Replacements in a nanobody against a bacterial Ig-like domain

An arginine, long and positively charged, sits on a strand of the target, a bacterial FlgD/Vpr Ig-like domain-containing protein. The site around it is made mostly of strands and loops, and the binder is a nanobody of 114 residues. Structures and changes in binding are all predicted here, and none is measured.

Target sequence: MMKPITALLFLMVLFAGCTSSSYPFDQVDTEFTFTYDLPENGVVNVVVLNCYMKNVRTLLTNNYQTAGNYSLTWNLRDEDGKRVPDGLYYIRIILEGNIIDTKLYEVY

Starting nanobody: QVQLVESGGGLVQVGGSLRLSCVVSGSVPFNGMVGWYRQAPGKRREMVADIFFNGITNYAGSVKGRFTISRDNAKKTSYLQMNNVKPEDTGVYYCRLLSSSSYWGQGTQVTVSS

Folding the sequences together gives this model.
């Protein structure tokens, strides 16, 4: 049984459900800017989740915004200021407690 | 070319059940997040549920415990099982694939009658 390579590859897929070697995702390796649209006024939260749906960074907390277009920057760091591991990350735009958009980036 | 086609919408009585399907066709990998969104009359489109390629799911609070999202990666299909439906579940339900781009279906109408 070719175990070391097969097991490693299988393990990488299981633990690296956060990484993609063949997916055409937007890739980022440093601080980047993304945009979002608010269709109406309200209290906004913007959160960064890893692929296990754990919050690794909150970019806006209970921030009132009017309808319009906005930009935010993420420096690829978690709440402790540490660079997050390589892999897939989701940015959720939450307006008045409702998720209105989700964005997907691969950190490499 | 990529198409997302929703089906299974219609009229359902309060407390009833309905199952929506979203079939993805075209030259796009079925490797990202599939989401179901809804838009009620006079309201903005909102997320209902989503499911990641690895099977992890998320639900809006208003549907948690009543709706179940699933995906069949071999068939490039997602399902939304709607149980114990309420009048506030009425709206057009849209399927979304978030991959290298965001792709949307045309929507399917769900109407909950009392």
């Amino acid at each position: 049984m070719m175990k070391p390579i097969t097991a490693l590859l299988f393990l990488m897929v299981l633990f690296a459900g956060c990484t993609s070697s063949s997916y055409p995702f937007d890739q980022v390796d440093t601080e980047f800017t993304f945009t979002y649209d608010l269709p109406e006024n309200g209290v906004v939260n913007v959160v960064v989740l890893n692929c296990y749906m754990k919050n690794v960074r909150t970019l806006l907390t209970n921030n009132y915004q009017t309808a319009g277009n906005y930009s935010l920057t993420w420096n690829l760091r978690d709440e402790d200021g540490k660079r997050v591991p390589d892999g897939l990350y989701y940015i959720r735009i939450i307006l008045e407690g409702n998720i209105i958009d989700t964005k997907l980036y691969e950190v490499y | 070319q990529v198409q997302l086609v929703e089906s299974g919408g219609g009229l359902v009585q309060v407390g009833g059940s309905l199952r929506l399907s979203c079939v993805v066709s075209g030259s796009v990998p079925f490797n990202g997040m599939v989401g179901w969104y809804r838009q009620a009359p006079g309201k903005r489109r909102e997320m209902v549920a989503d499911i990641f390629f690895n099977g992890i799911t998320n639900y809006a609070g208003s549907v948690k415990g009543r709706f179940t999202i699933s995906r069949d990666n071999a068939k490039k299909t997602s399902y939304l099982q709607m149980n114990n439906v309420k009048p506030e579940d009425t709206g057009v339900y849209y399927c979304r694939l978030l991959s290298s781009s965001s792709y949307w279906g045309q929507g399917t109408q769900v109407t909950v009658s009392s």

Numbering runs sequentially along each chain, with no antibody scheme. Each candidate is made from and compared with the baseline, the best design so far.

What does Phe53Tyr do in the binder's CDR2? Predicted binding is essentially unchanged, and the baseline stays. The phenylalanine only grazes target Tyr23 and the tyrosine finds no lasting partner, so the added hydroxyl seems to offer little.

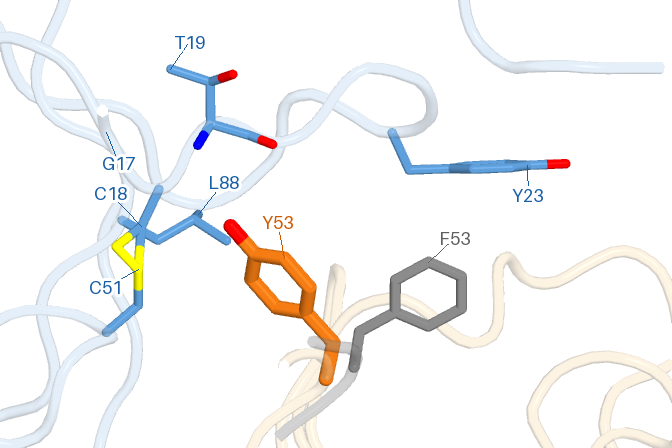
Phe53Tyr near target Tyr23, Cys51 and Leu88, with the old side chain gray, the new one orange and target residues blue. Dashes in these pictures mark polar contacts in a single prediction; only those that persist from model to model count as bonds in the text.

How does Asp50Tyr, also in CDR2, fare? It is strongly disfavored by the calculation and dropped. Binder Asp50 forms a salt bridge with target Arg92, which a bulky, neutral ring cannot reproduce. The candidate has no reliable placement on the target.

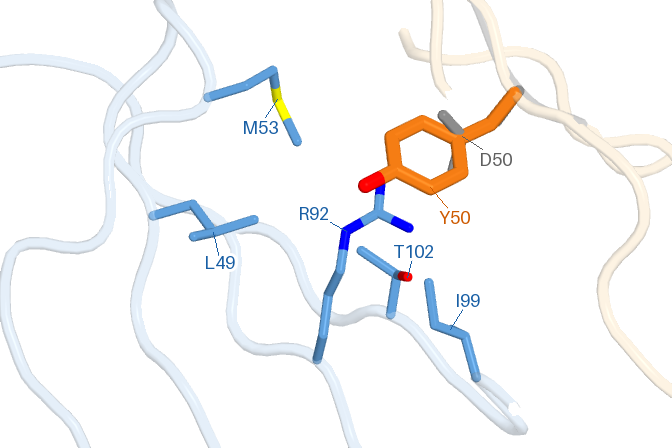
Asp50Tyr, overlaid on the earlier pose, near target Met53, Arg92 and Ile99.

What follows from Gly32Ser in CDR1 with Asn58Arg in CDR2? The modelled interface deteriorates sharply, so neither is kept. In the baseline, binder Gly32 brushes target Phe25 and binder Asn58 rests on target Met53; the candidate's pose is uncertain. A new positive charge near target Arg92 may be repelled, though the serine could also be responsible.

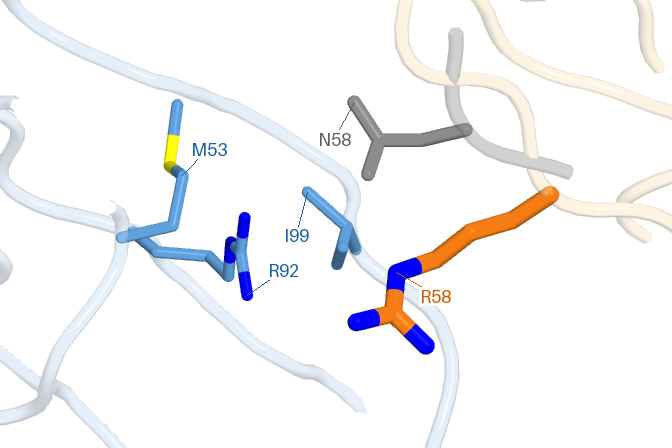
Asn58Arg beside target Met53, Arg92 and Ile99.

What about Met33Leu in CDR1 with Phe52Leu in CDR2? The pair is predicted to strengthen binding greatly and becomes the baseline. Binder Leu33 keeps the methionine's contact with target Thr102 and adds Tyr90. Binder Leu52 still lies against target Tyr90 but trades Met53 for Cys51. In the framework, Glu46 gains packing and a hydrogen bond with target Asn98. The compact leucines may fit better around the tyrosine ring, but their contributions cannot be separated.

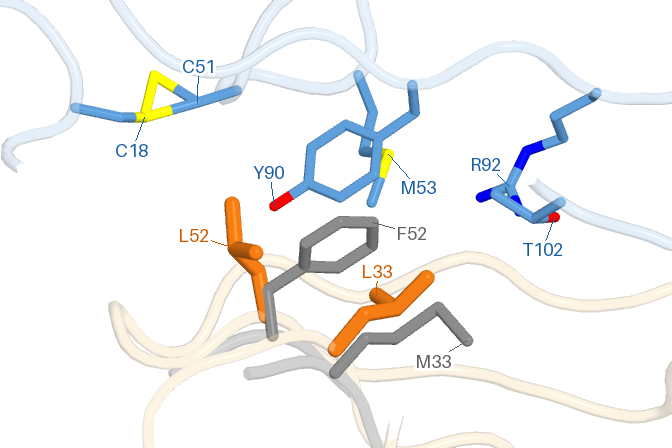
Met33Leu and Phe52Leu among target Cys51, Met53, Tyr90 and Thr102.

How do Phe53Asn in CDR2 and Leu98Pro in CDR3 compare? Predicted binding is much reduced, and both are discarded. Binder Phe53 by now leans on target Leu88, a contact the asparagine loses. Binder Leu98 lies across target Thr102, Lys103 and Leu104, whereas proline only skims the area. Losing hydrophobic cover at both positions is a plausible cause.

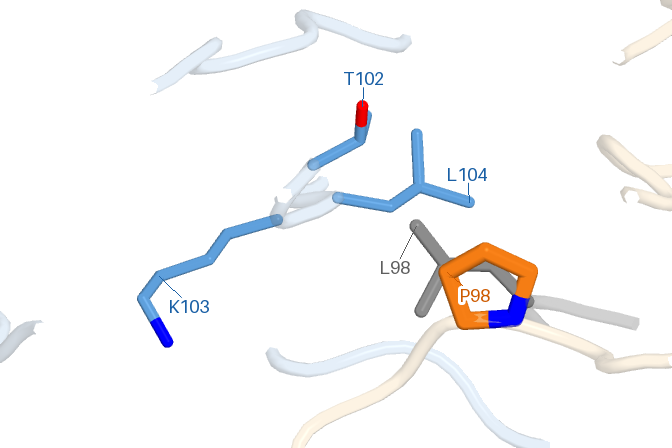
Leu98Pro opposite target Thr102, Lys103 and Leu104.

What happens with Asn54Gln in CDR2? The modelled interface deteriorates, and the baseline stands. The asparagine lightly touches target Cys18 and Cys51, while the longer glutamine settles on Gly17. Binder Ser100 gains contacts, including a hydrogen bond to target Asp26, but binder Leu33 leaves target Tyr90 and Thr102, and binder Leu52 leaves target Cys51. Those losses may outweigh the gains.

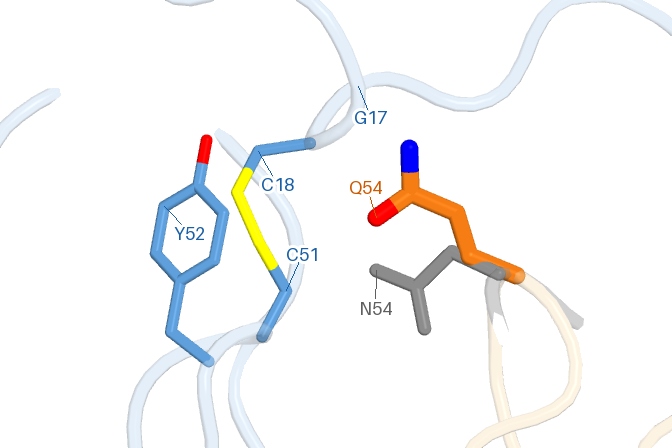
Asn54Gln near target Gly17, Cys18 and Cys51.

What comes of Leu52Glu in CDR2 with Arg96Leu and Leu98Ile in CDR3? The set is predicted to weaken binding severely and is rejected. No dependable pose emerges. Glutamate puts a charge where leucine meets target Cys51 and Tyr90, and isoleucine reshapes the side chain covering target Thr102 to Leu104. Removing binder Arg96 forfeits a salt bridge to target Asp101 and a hydrogen bond to the target's Thr102 backbone. Any of these could contribute.

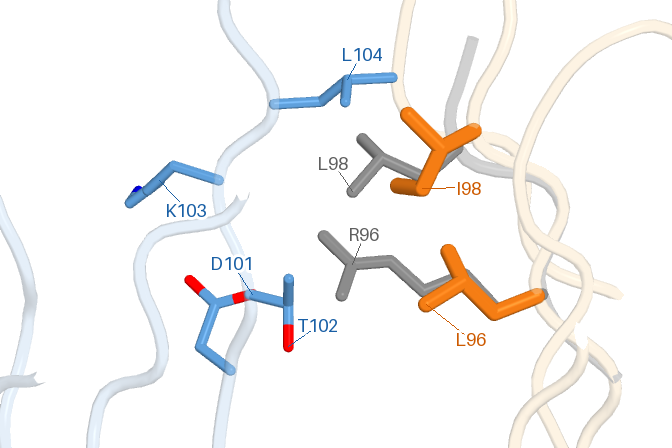
Arg96Leu and Leu98Ile, overlaid on the earlier pose, beside target Asp101 to Leu104.

Where does Asp50Ser in CDR2 lead? Predicted binding falls steeply, and the aspartate stays. Serine cannot form the salt bridge with target Arg92, and the binder finds no convincing position. With a small residue faring as poorly as tyrosine, the missing charge is a likelier cause than crowding.

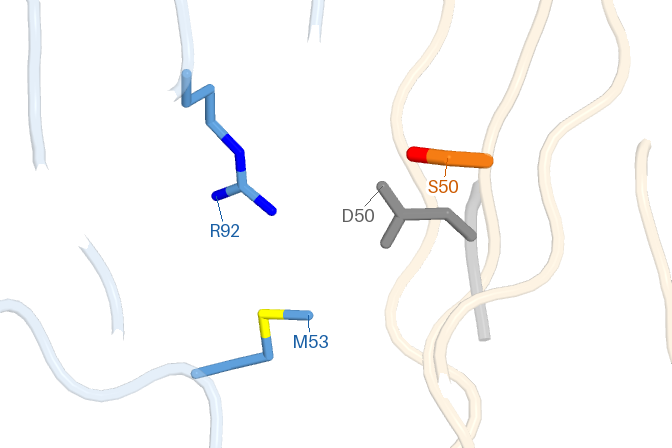
Asp50Ser near target Met53 and Arg92.

What is the effect of Asn58Asp in CDR2? The modelled interface improves, and this candidate is the new baseline. The asparagine at this stage makes only glancing contact with target Arg92 and Ile99. Aspartate, similar in shape but negative, forms a salt bridge with target Arg92 and sits against Met53. Charge pairing probably explains the gain, which comes despite binder Leu33 losing target Thr102.

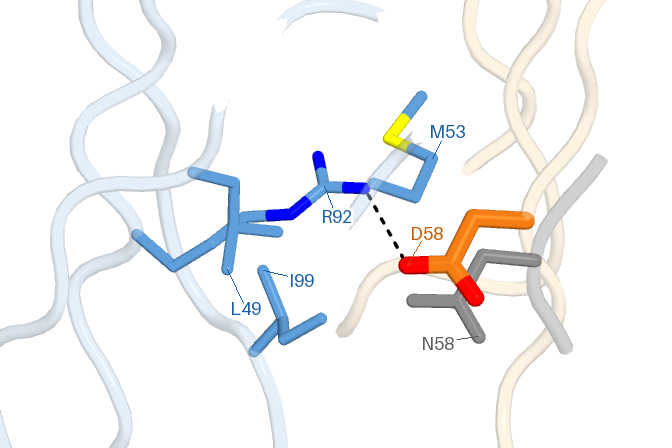
Asn58Asp among target Met53, Arg92 and Ile99.

How do Asn54Gln and Thr57Ala in CDR2 fare alongside Ser99Leu in CDR3? Together they are favored by the calculation, and all are carried forward. Binder Gln54 hydrogen-bonds to the backbone of target Cys51, where the asparagine merely brushed Gly17. Binder Ala57 gives up the threonine's faint touch on target Met53. Binder Leu99 keeps the serine's contact with target Phe25 and adds Tyr23, aromatic partners that suit a hydrophobic side chain. Glutamine alone was disfavored earlier, so either its companions compensate or its effect depends on context.

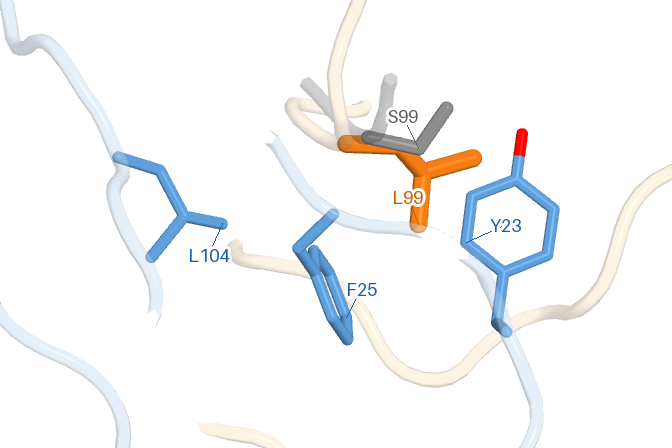
Ser99Leu beside target Tyr23, Phe25 and Leu104.

What results from Asp50Met in CDR2 with Leu99Trp and Ser100His in CDR3? The modelled interface deteriorates badly, and the baseline is retained. The pose cannot be trusted. Methionine removes the charge binder Asp50 offers target Arg92, which may be explanation enough, although the new rings could also crowd target Phe25, which binder Leu99 and Ser100 both touch.

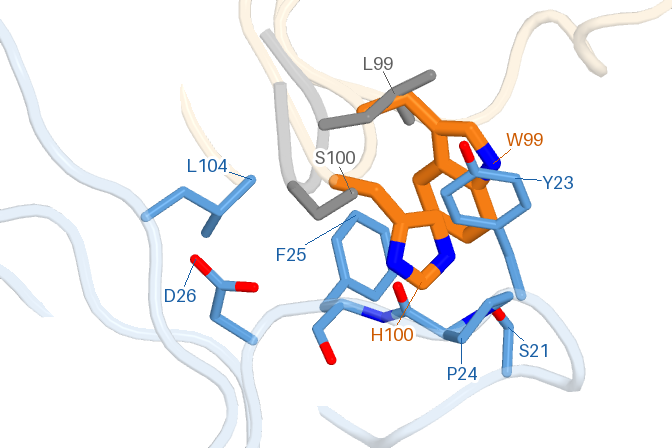
Leu99Trp and Ser100His, overlaid on the earlier pose, near target Tyr23, Phe25 and Asp26.

What about Leu33Ser, Leu52Tyr and Leu98Tyr, one in each CDR? They are heavily disfavored by the calculation and set aside. The baseline's leucines cover target Cys51, Met53, Tyr90 and Thr102 to Leu104, while the candidate has no credible pose. Shrinking one and enlarging the others probably spoils that fit.

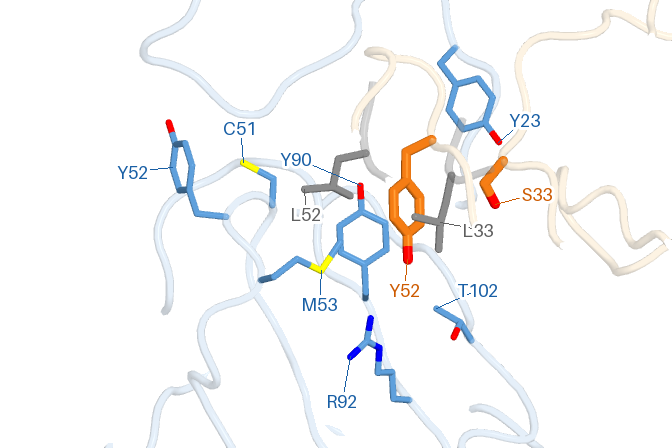
Leu33Ser and Leu52Tyr near target Cys51, Met53, Tyr90 and Thr102.

How does Gly32Gln in CDR1 combine with Arg96Leu in CDR3? Predicted binding is greatly reduced, so neither is adopted. Where glycine hardly reaches target Phe25, glutamine presses against Phe25 and Leu104 and hydrogen-bonds to Tyr90. Binder Leu96, however, loses the arginine's links to target Asp101 and Thr102. That loss may dominate, though it is never tested alone.

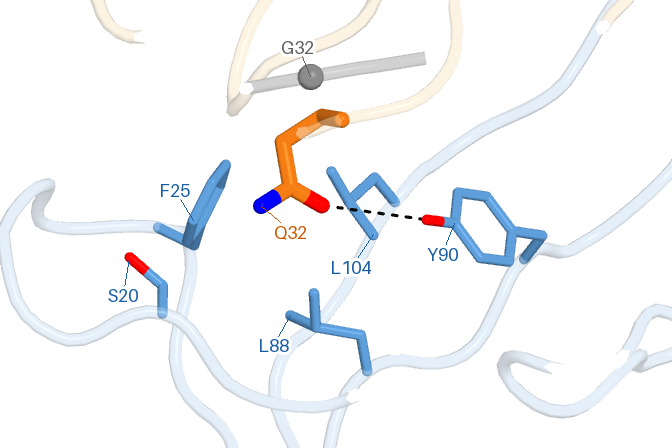
Gly32Gln among target Phe25, Tyr90 and Leu104.

What does Ile56Leu do in CDR2? It leaves predicted binding about the same and is not taken up. Both isomers rest on target Tyr52 and Met53, suggesting that this patch accepts either shape. A new hydrogen bond from binder Asn31 to target Ser20 brings no clear benefit.

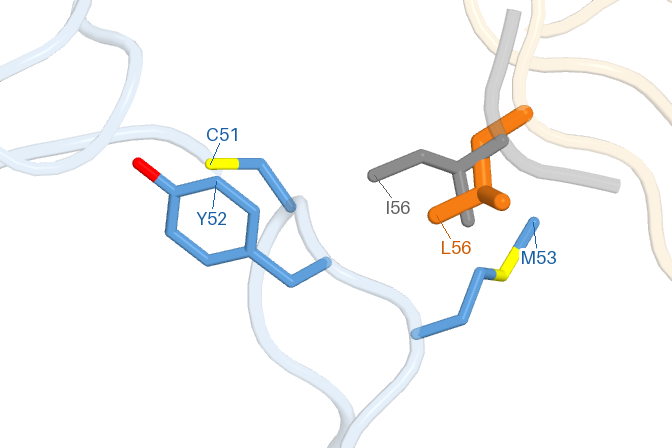
Ile56Leu next to target Cys51, Tyr52 and Met53.

What follows from Leu52Ile in CDR2 with Tyr103His in CDR3? The pair is predicted to weaken binding considerably and is discarded. Isoleucine keeps the leucine's contacts with target Cys51, Met53 and Tyr90, and neither residue at binder position 103 steadily touches the target, so the local contacts do not explain the result. Elsewhere, CDR1 gains contacts with target Tyr23 and Phe25, while binder Leu33 loses target Tyr90 and Thr102 and binder Gln54 loses its hydrogen bond.

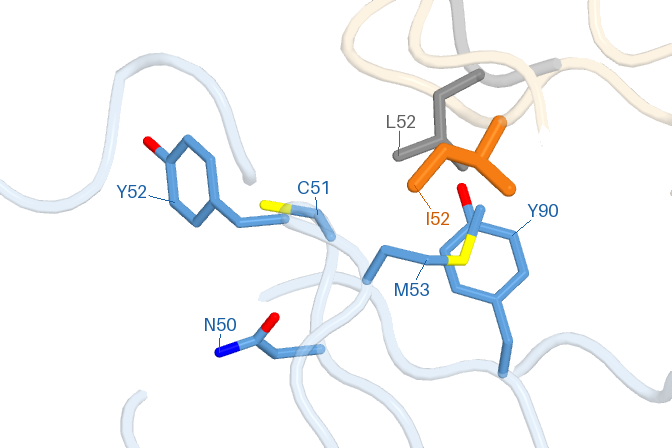
Leu52Ile among target Cys51, Met53 and Tyr90.

How does Leu33Lys in CDR1 fare with Leu52Ile and Asp58Glu in CDR2? The calculation strongly disfavors them, and the baseline holds. No well-defined complex is obtained. Lysine brings a positive charge to the leucine's place against target Tyr90 and Thr102, close to Arg92, and glutamate lengthens a side chain already paired with that arginine. Either might hurt, as might the isoleucine.

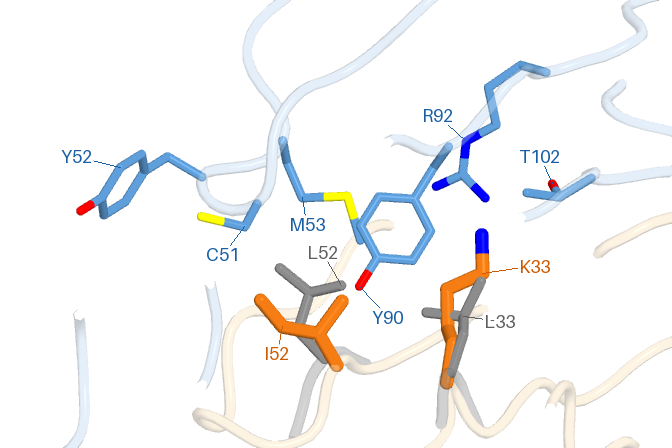
Leu33Lys and Leu52Ile, overlaid on the earlier pose, near target Cys51, Tyr90, Arg92 and Thr102.

What comes of Leu52Val with Gln54His, both in CDR2? Predicted binding hardly moves, and the baseline is kept. The shorter valine retains target Tyr90 but lets go of Cys51 and Met53. Histidine exchanges the glutamine's hydrogen bond to the target's Cys51 backbone for one to the Ala16 backbone, and lies against Gly17. The effects may offset each other, or both may be small.

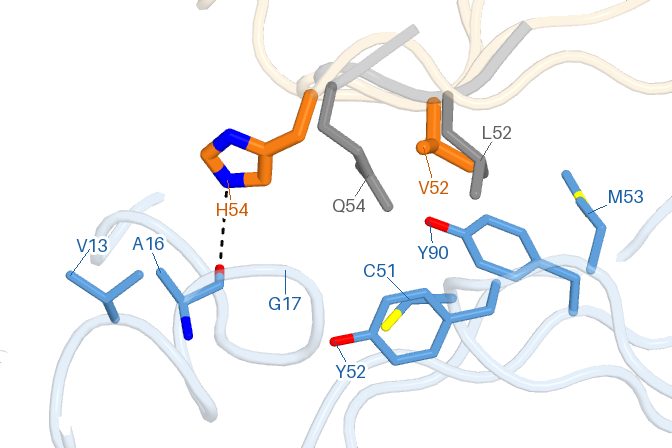
Leu52Val and Gln54His near target Ala16, Gly17, Cys51 and Tyr90.

What happens with Asn31Gly in CDR1 and Asp50Ile in CDR2? The modelled interface deteriorates markedly, and both are rejected. Glycine loses the asparagine's hydrogen bond to target Ser21. Isoleucine touches target Thr102 in place of the salt bridge to Arg92, and the binder shifts, its Leu33 leaving target Tyr90 and Thr102. This fits the idea that binder Asp50 helps fix the pose.

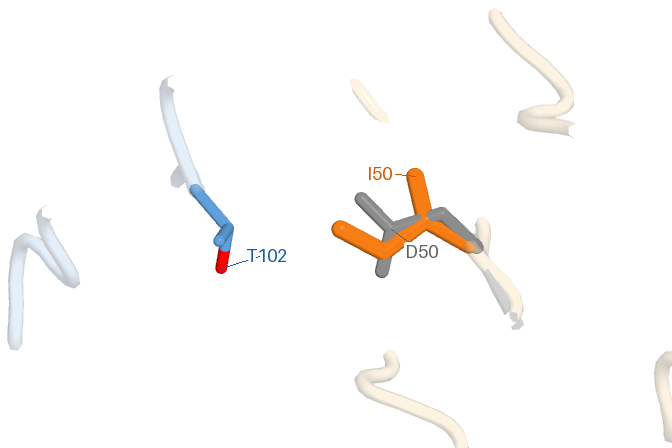
Asp50Ile beside target Thr102, with the old binder overlaid on the new pose.

The best design overall carries Met33Leu, Phe52Leu, Asn54Gln, Thr57Ala, Asn58Asp and Ser99Leu. Its interface is confidently modelled, and its predicted binding is much improved over the start.

Final nanobody: QVQLVESGGGLVQVGGSLRLSCVVSGSVPFNGLVGWYRQAPGKRREMVADILFQGIADYAGSVKGRFTISRDNAKKTSYLQMNNVKPEDTGVYYCRLLLSSSYWGQGTQVTVSS

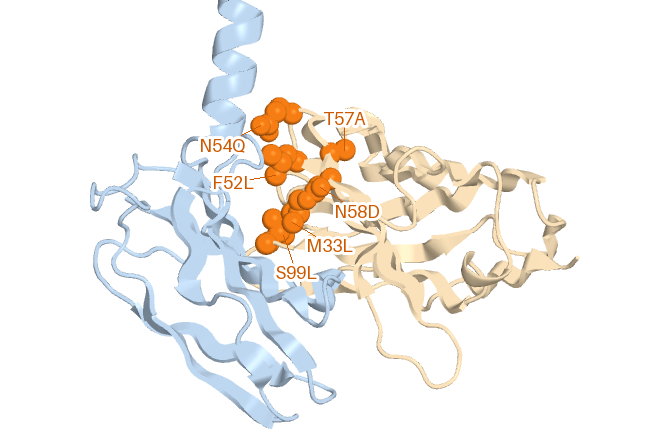
The final complex, with the target pale blue, the binder pale orange and side chains that differ from the start as orange spheres.

The predictions favor a binder that meets target Arg92 with aspartates at positions 50 and 58, and target Asp101 with an arginine at 96. Around these charges they favor medium-sized hydrophobic side chains: leucines at 33 and 52 on target Tyr90, isoleucine or leucine at 56 on target Tyr52 and Met53, leucine at 98 along target Thr102 to Leu104, and leucine at 99 on target Tyr23 and Phe25. The framework also contributes in the model, though no replacement tests it: binder Arg44 pairs with target Glu40, binder Glu46 hydrogen-bonds to target Asn98, and binder Met47 bonds backbone to backbone with target Ile99.

The clearest thing to avoid is removing binder Asp50, since every candidate without it is strongly disfavored. On evidence from combined replacements only, the predictions also argue against losing binder Arg96, adding positive charge near target Arg92, putting polar residues at binder position 33, and exchanging binder Leu98.